Fitting an antibody to an acidic and hydrophobic patch on a STAS/SEC14 domain

How do you cover exposed leucines and an isoleucine when carboxylates sit right beside them? Hydrophobic side chains favor burial, while acids need water or a polar partner. That was the problem posed by this helix-and-loop site on a STAS/SEC14 domain-containing protein from Blastopirellula. All structures and binding outcomes here were computed, not measured.

Target: MVSQVDFTIEDDILVAKVSGVWRKPADSLATLQQILEKAEAEDLHQVLYLSEVTGSAPSTLEAHFLGERAAAILGPLVLGYVPVAEREAKLEESVRFITQVAQNRGLLSRQFADQTAARGWLSRQRAG

Starting antibody Fv: VH: QVQLKESGPGLVAPSQSLSITCTVSGFSLTKDPVNWVRQPPGKGLEWLGMIDKDGDTGYNSALKSRLSISKDNSKSQVFLKMNSLHTDDTARYYCARQFSGRMRYWGQGTTLTVSS VL: DIQMTQSPASLSASVGETVTITCRASGNIEMLLAWYQQKQGKSPQLLVYYGDALRDGVPSRFSGSGSGTQYSLKINSLQPEDFGSYYCQHLYTPPFTFGGGTKLEIK

Structure prediction before any mutation:
Amino acid sequence: MVSQVDFTIEDDILVAKVSGVWRKPADSLATLQQILEKAEAEDLHQVLYLSEVTGSAPSTLEAHFLGERAAAILGPLVLGYVPVAEREAKLEESVRFITQVAQNRGLLSRQFADQTAARGWLSRQRAG
Amino acid sequence: QVQLKESGPGLVAPSQSLSITCTVSGFSLTKDPVNWVRQPPGKGLEWLGMIDKDGDTGYNSALKSRLSISKDNSKSQVFLKMNSLHTDDTARYYCARQFSGRMRYWGQGTTLTVSS
Amino acid sequence: DIQMTQSPASLSASVGETVTITCRASGNIEMLLAWYQQKQGKSPQLLVYYGDALRDGVPSRFSGSGSGTQYSLKINSLQPEDFGSYYCQHLYTPPFTFGGGTKLEIK
């Protein structure tokens, strides 16, 4: 099953609900490109990434690649990531590593346990 | 939606100055850069310069002494000025939004003819 | 400044053929490479960004590839609407220079 992205706009935040089963890096790259193009079309720079994605964890090499590509593709955006489904520990570890790689390359991103915290942080970045 | 539109004088004499205005809509100039590109008739694309969200500029090295880019964020306008025009400056002039290392949205361009 | 060398400058091909256009950067541009199509009298249209990402709505017969200093645009199964000019551009560090262009003519 290929990942799907559903967009809504709430208080000038682009909300990206991402669902499906992750199988390969191309699934993540397609998601990143959709987010970028929607943000551009709507002139939005704050993204709330709500992940319901399950499936295999990326390898360490794949996770590093995805972190690099996330920073490159999403560079002007501010990203709040919220995992909204129970997931295997290895997938959560991979997401933390991806986030760290992207942060080291200049992407302003954070992972949050819940949407309320993520939305608050995103609003403060816009106000700033 | 995101739109850019160039307007300029059309015809200018050699040694005079050019001023072209890019009027944008659907995005804020305080968020992303705008680039200027020209294309002489029958020739390729030439990057001229850019102005970023903070008003910092960069220019084509060969043209830098003659170019000035500025903007007015409140009017959603970007300005290209070029001094000491030659007939070789005859071209179509474009502005384009830069978003995350790409230029998806371009104006239709405006033609400048430099002729006596 | 990073210069882009694009080849070939012109290319004639028949419908259904596969063509490849190349760009070489004078320094590493870290995949910050775009490809544009330009039809006569129109603004350039983005085809590919970040070296290999197709802009939404671009037919899958187009593909970008490359890394470091060498990049290619491939058009499979060439269609009549694909004729026109093609340009690469790096967006690594200003000045954001273009390649010299490729005029693709359909036989």
């Amino acid at each position: 099953m290929v990942s799907q992205v559903d967009f809504t706009i709430e208080d000038d935040i682009l909300v990206a609900k991402v669902s499906g089963v992750w199988r390969k890096p191309a699934d993540s790259l397609a998601t990143l490109q959709q987010i970028l193009e929607k943000a551009e079309a709507e002139d939005l720079h704050q993204v709330l990434y709500l992940s319901e994605v399950t499936g295999s964890a990326p390898s360490t090499l794949e996770a590093h690649f995805l972190g690099e590509r996330a920073a490159a593709i999403l560079g002007p955006l501010v990203l709040g990531y919220v995992p909204v489904a129970e997931r295997e520990a290895k997938l959560e570890e991979s997401v933390r590593f991806i986030t760290q790689v992207a942060q080291n390359r200049g992407l302003l991103s954070r992972q949050f346990a819940d949407q309320t915290a993520a939305r608050g942080w995103l609003s403060r970045q816009r106000a700033g | 939606q995101v739109q850019l539109k160039e307007s300029g004088p059309g015809l200018v004499a050699p040694s005079q100055s050019l001023s072209i205005t890019c009027t944008v809509s659907g995005f804020s100039l305080t968020k992303d850069p705008v680039n200027w590109v020209r294309q002489p008739p029958g020739k390729g694309l030439e990057w001229l310069g850019m102005i970023d969200k903070d008003g910092d500029t960069g220019y084509n090295s060969a043209l830098k002494s003659r170019l000035s880019i500025s903007k007015d964020n409140s009017k959603s306008q970007v300005f290209l000025k070029m001094n000491s025009l030659h007939t070789d400056d005859t071209a179509r002039y474009y502005c384009a939004r830069q978003f995350s290392g790409r230029m998806r949205y371009w104006g239709q361009g405006t033609t400048l003819t430099v002729s006596s | 400044d990073i210069q882009m060398t694009q080849s070939p400058a012109s290319l004639s091909a028949s419908v259904g053929e596969t063509v490849t256009i190349t760009c070489r950067a004078s320094g590493n541009i870290e995949m910050l490479l775009a490809w544009y199509q330009q039809k006569q009298g129109k603004s350039p249209q983005l085809l590919v960004y970040y070296g290999d990402a197709l802009r939404d709505g671009v037919p899958s017969r187009f593909s970008g590839s490359g890394s470091g200093t060498q990049y290619s645009l491939k058009i499979n199964s060439l269609q009549p609407e694909d004729f026109g000019s093609y340009y690469c551009q790096h967006l690594y560090t200003p000045p954001f220079t273009f390649g010299g262009g490729t005029k693709l003519e359909i036989k």

HC and LC mark the antibody's heavy and light chains, numbered sequentially along each. Every mutant was compared with the parent, the best design up to that point, and its mutations were dropped unless it replaced that parent.

The first mutant combined HC D32N and R104G. HC D32 had hydrogen-bonded to target H45 while sitting near the like charge of target D43, and HC R104 had rested against target E40. It scored below the parent. The asparagine hydrogen-bonded to target D43, but glycine hardly reached target E40 and HC K31 lost its salt bridge to target D43. Those losses may have outweighed the relief of repulsion.

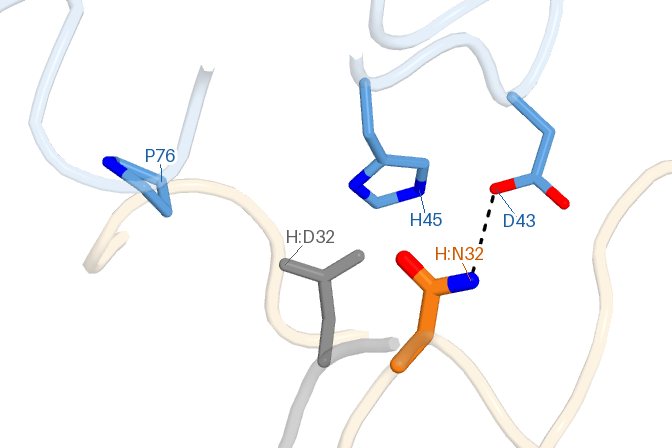
HC D32N beside target D43, H45 and P76, with the old side chain gray, the new one orange and target residues blue. In every panel, a dashed line is a polar contact in that particular model; a bond that most other predictions lack is treated as absent in the text.

Next came HC F27L, S100E and Y105G with LC L54N. HC F27 had leaned on target D43, HC Y105 on E40, and LC L54 had grazed target Q33 and E37. HC S100 had touched target L36 and P76 and hydrogen-bonded to the A72 and I73 backbone. Predicted affinity decreased sharply. No reliable binding mode emerged, though a long acid plausibly fitted poorly where serine had met the backbone.

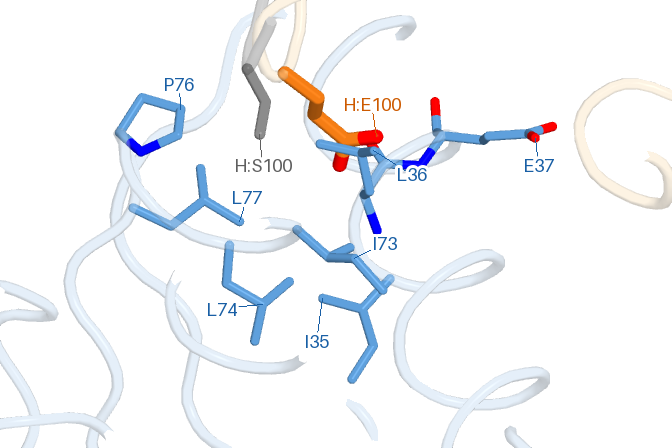
HC S100E overlaid on the parent's pose near target L36, I73 and P76.

HC S28I, F99T and R102S were tried with LC R55S. HC S28 had hydrogen-bonded through its backbone to target D43, and HC F99 had lain against target L36, A39, E40, H45 and L77. HC R102 had covered target L36 and paired with E40, while LC R55 only brushed target E37. The set was predicted to be severely damaging. The complex could not be placed confidently, perhaps because a broad ring and a salt bridge were removed together.

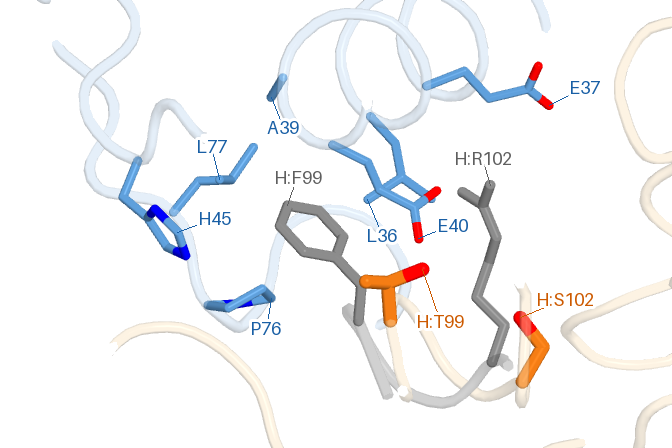
HC F99T and R102S overlaid on the parent's pose, with target L36, E40, H45 and L77.

Another mutant carried HC F27L, R97L, F99V and S100G. Besides the positions already described, this altered HC R97, which had formed a salt bridge with target D43 and a hydrogen bond to the E40 backbone. It scored far below the parent. Its geometry was uncertain, but leucine could replace neither arginine interaction, and valine and glycine offered less surface.

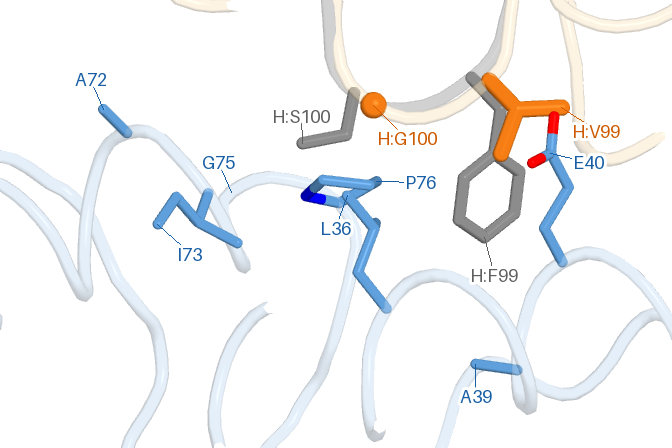
HC F99V and S100G overlaid on the parent's pose, with target L36, A39, A72 and P76.

HC K31L and G101R were then combined with LC G51A and A53L. HC K31 had bound target D43 by a salt bridge and a backbone hydrogen bond, and had touched H45. Neither glycine had a steady contact, and LC A53 had skimmed target Q33. Predicted affinity increased, and all four mutations passed into the new parent. HC L31 kept only the target H45 contact, LC L53 reached target I73, and LC Y49 and the LC L54 backbone gained hydrogen bonds to target Q33. HC R101 and LC A51 made no lasting contact. Better hydrophobic coverage and light-chain seating probably outweighed the lost charge pair, though no mutation was isolated.

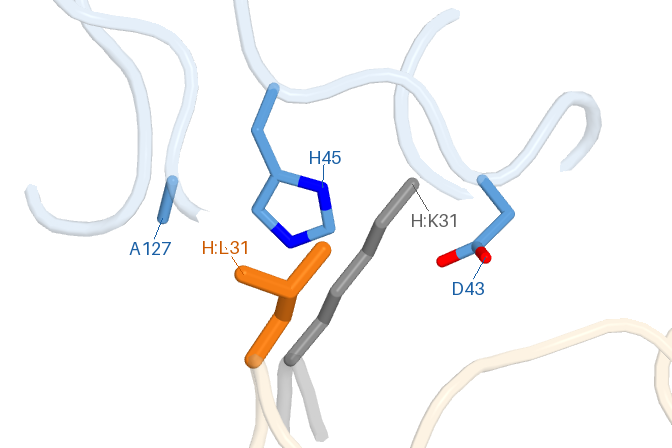
HC K31L with target D43, H45 and A127.

HC S100D and Y105F changed the serine at the target A72 and I73 backbone and the tyrosine on target E40. This pair scored below the parent. Phenylalanine still met target E40, but aspartate retained only target P76, and HC D32 lost its bond to target H45. Serine's hydroxyl can donate to backbone carbonyls and a carboxylate cannot, which likely mattered.

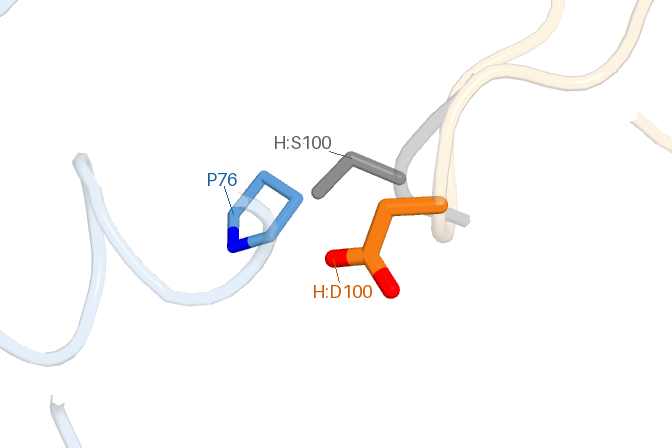
HC S100D near target P76, with the old binder overlaid on the new pose.

HC F99N was paired with LC D52E. The phenylalanine had spanned the target patch from L36 to L77, now including P76, and the aspartate had paired with target R69. Predicted affinity fell steeply. No dependable pose remained. Since glutamate preserved the charge, trading the ring for a small polar amide was the likelier cause.

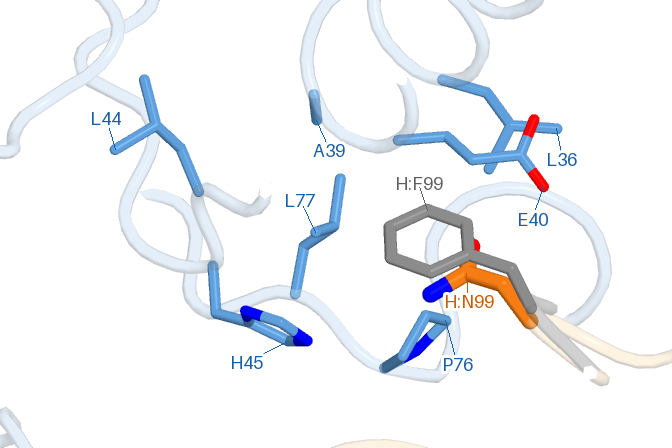
HC F99N overlaid on the parent's pose among target L36, A39, H45 and L77.

HC D32A and R104H replaced the partners of target H45 and E40, respectively. They were predicted to be highly damaging. With no trustworthy model, the reason stayed unclear, although alanine could not hydrogen-bond through its side chain and histidine would be shorter than arginine and mostly neutral.

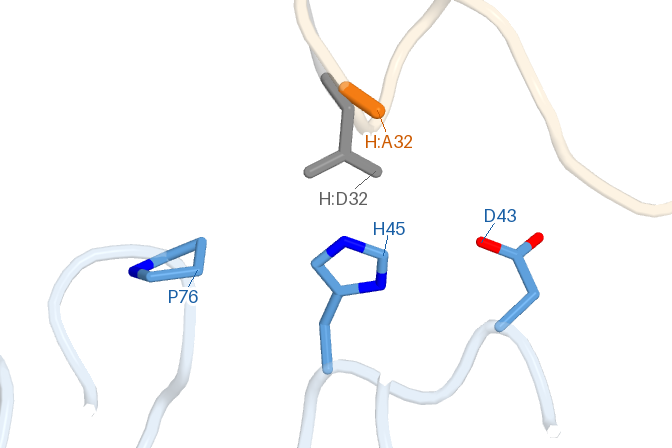
HC D32A overlaid on the parent's pose beside target D43, H45 and P76.

The next set was HC L31R, D32R, R102I and Y105P. HC L31 and D32 had contacted target H45, HC R102 had met target L36 and E40, and HC Y105 had touched target E40. The mutant scored well below the parent, by a large margin. HC R31 paired with target D12, HC R32 with D43, and HC R97 and R104 with E40. However, isoleucine kept only target L36, proline lost contact, HC F99 left target H45, and HC S28 and S100 lost target D43 and L36, respectively. New salt bridges apparently could not repay the disturbed fit.

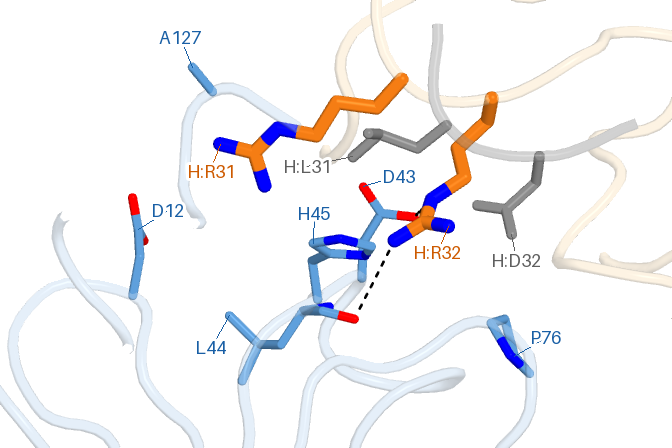
HC D32R and L31R with target D12, D43, L44 and H45.

HC D32N returned, this time with LC P94H. The aspartate still lay near target D43 and bonded to H45, while the proline had no steady contact. The pair was predicted to be advantageous and became the parent. HC N32 hydrogen-bonded to target D43, HC R97 gained contact with target E40, and HC R102 added a salt bridge to target E37. LC H94 stayed off the target. Turning repulsion into a hydrogen bond was a plausible benefit. The earlier D32N mutant had lacked HC R104 and had a different parent, so the effect may depend on context.

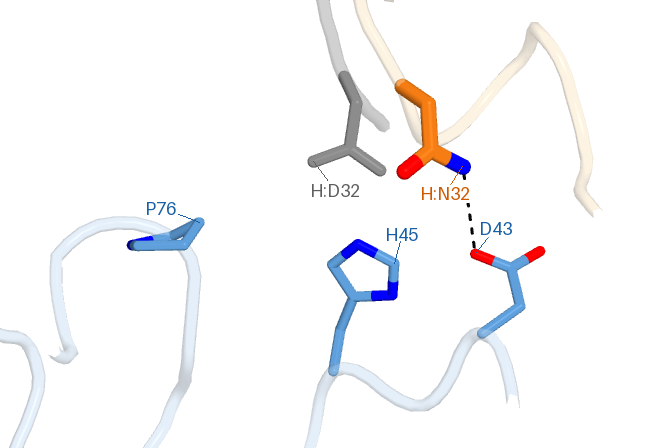
HC D32N with target D43, H45 and P76.

HC L31I and F99I were tested with LC D52S and D56E. HC L31 had contacted target H45, HC F99 the hydrophobic patch, and LC D52 target R69. LC D56 had touched target E37 and bonded to it through its own backbone, despite their like charges. Predicted affinity decreased greatly. The pose was unresolved, but isoleucine probably could not match a flat ring, and serine gave up the charge pair.

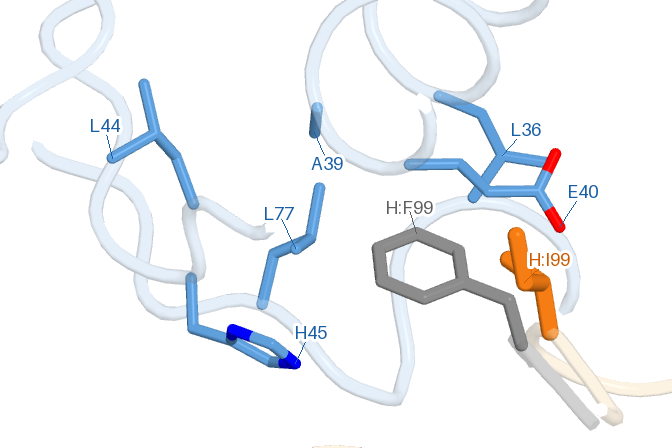
HC F99I overlaid on the parent's pose among target L36, A39, H45 and L77.

HC R97W, S100W and R102Y, with LC D52W, put aromatics in place of the partners of target D43, the A72 and I73 backbone, E37 and E40, and R69, respectively. This scored far below the parent. No convincing complex was found. Lost salt bridges and crowding at the serine position were reasonable suspects.

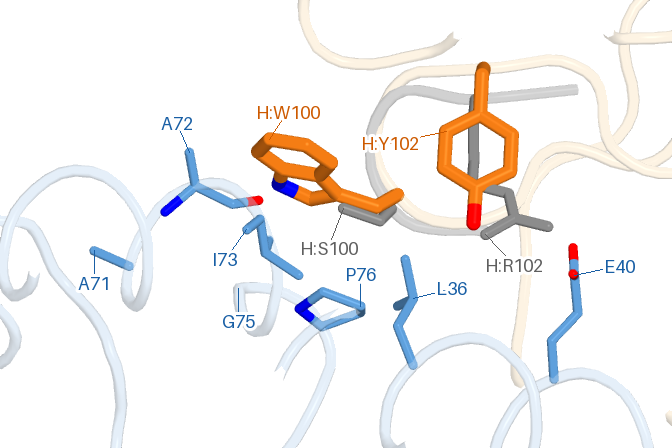
HC S100W and R102Y overlaid on the parent's pose, with target L36, E40, A72 and I73.

HC T30A and M103F changed residues with no steady target contact. They were predicted to be tolerated, scoring about level with the parent, and were not kept. Neither replacement engaged the target, which likely explained the indifference.

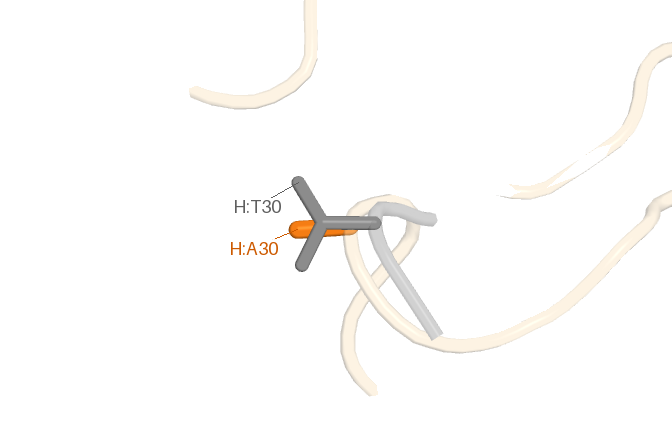
HC T30A, with no target residue close enough to draw.

HC G58A with M103F likewise altered residues outside the interface. Predicted affinity was essentially unchanged, and the parent stayed. Neither gained a contact, and HC F99 slipped off target L77 without evident cost.

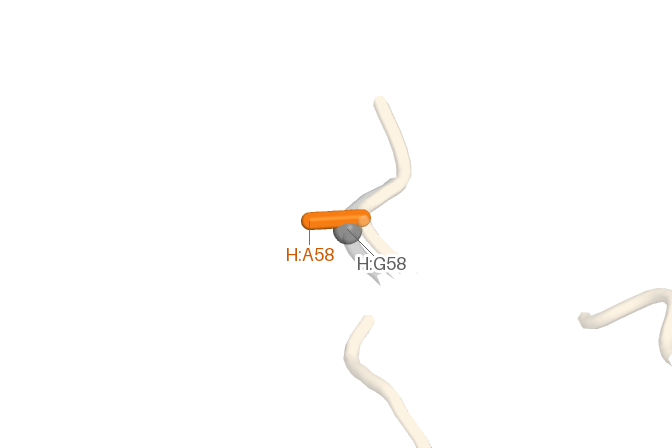
HC G58A, with no target residue within drawing range.

HC R97Y and R102I were combined with LC Y50F and D52P. The arginines had paired with target D43, E37 and E40, and LC D52 with target R69. LC Y50 had lain on target A72 and I73 and hydrogen-bonded to R69 and the A72 backbone. The combination was predicted to be strongly damaging. HC Y97 touched target E40, HC I102 target L36, and LC F50 target L36 and I73, while proline made no steady contact. HC R104 gained a salt bridge to target E40, and LC E30 and M31 reached target R69, but HC F27, S100 and Y105 lost contacts. Hydrophobic contact seemingly could not substitute for the polar network.

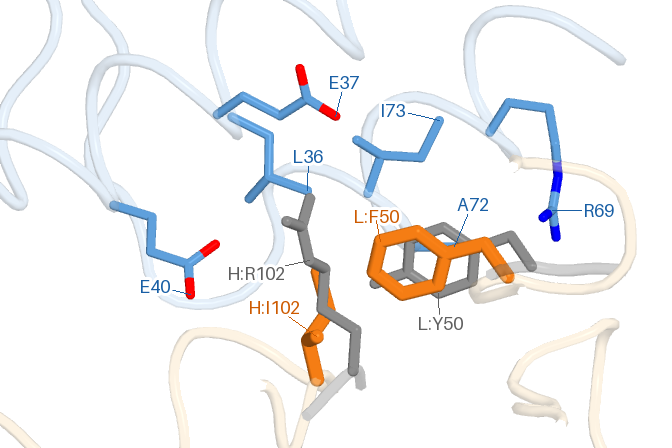
LC Y50F and HC R102I with target L36, E37, E40, R69, A72 and I73.

The best design overall carried HC K31L, D32N and G101R with LC G51A, A53L and P94H. It scored above the start, with a moderately confident predicted interface.

Final design: VH: QVQLKESGPGLVAPSQSLSITCTVSGFSLTLNPVNWVRQPPGKGLEWLGMIDKDGDTGYNSALKSRLSISKDNSKSQVFLKMNSLHTDDTARYYCARQFSRRMRYWGQGTTLTVSS VL: DIQMTQSPASLSASVGETVTITCRASGNIEMLLAWYQQKQGKSPQLLVYYADLLRDGVPSRFSGSGSGTQYSLKINSLQPEDFGSYYCQHLYTHPFTFGGGTKLEIK

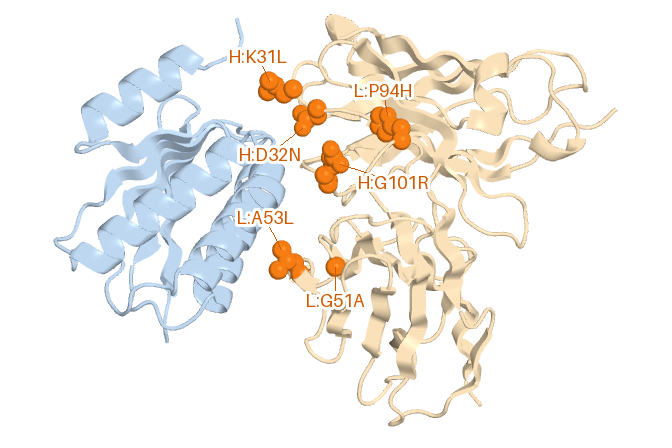
The whole final complex, with the target pale blue, the binder pale orange and side chains that differ from the start as orange spheres.

For this target, the predictions favored a broad aromatic at HC 99 over target L36, A39 and H45, and a small hydrogen-bond donor at HC 100 against the target A72 and I73 backbone. They favored arginines at HC 97, 102 and 104 facing the target acids, aspartate at LC 52 for target R69, and tyrosines at LC 49 and 50 for both packing and hydrogen bonds. Leucines at HC 31 and LC 53 suited target H45 and I73, and a neutral amide at HC 32 suited target D43 when HC R104 was present. Mutations always came in groups, so these assignments remain inferences. The things to avoid were shrinking HC F99, putting acid or bulk at HC 100, swapping the salt bridges for hydrophobic residues, and crowding arginines into HC 31 and 32 just because the site is acidic.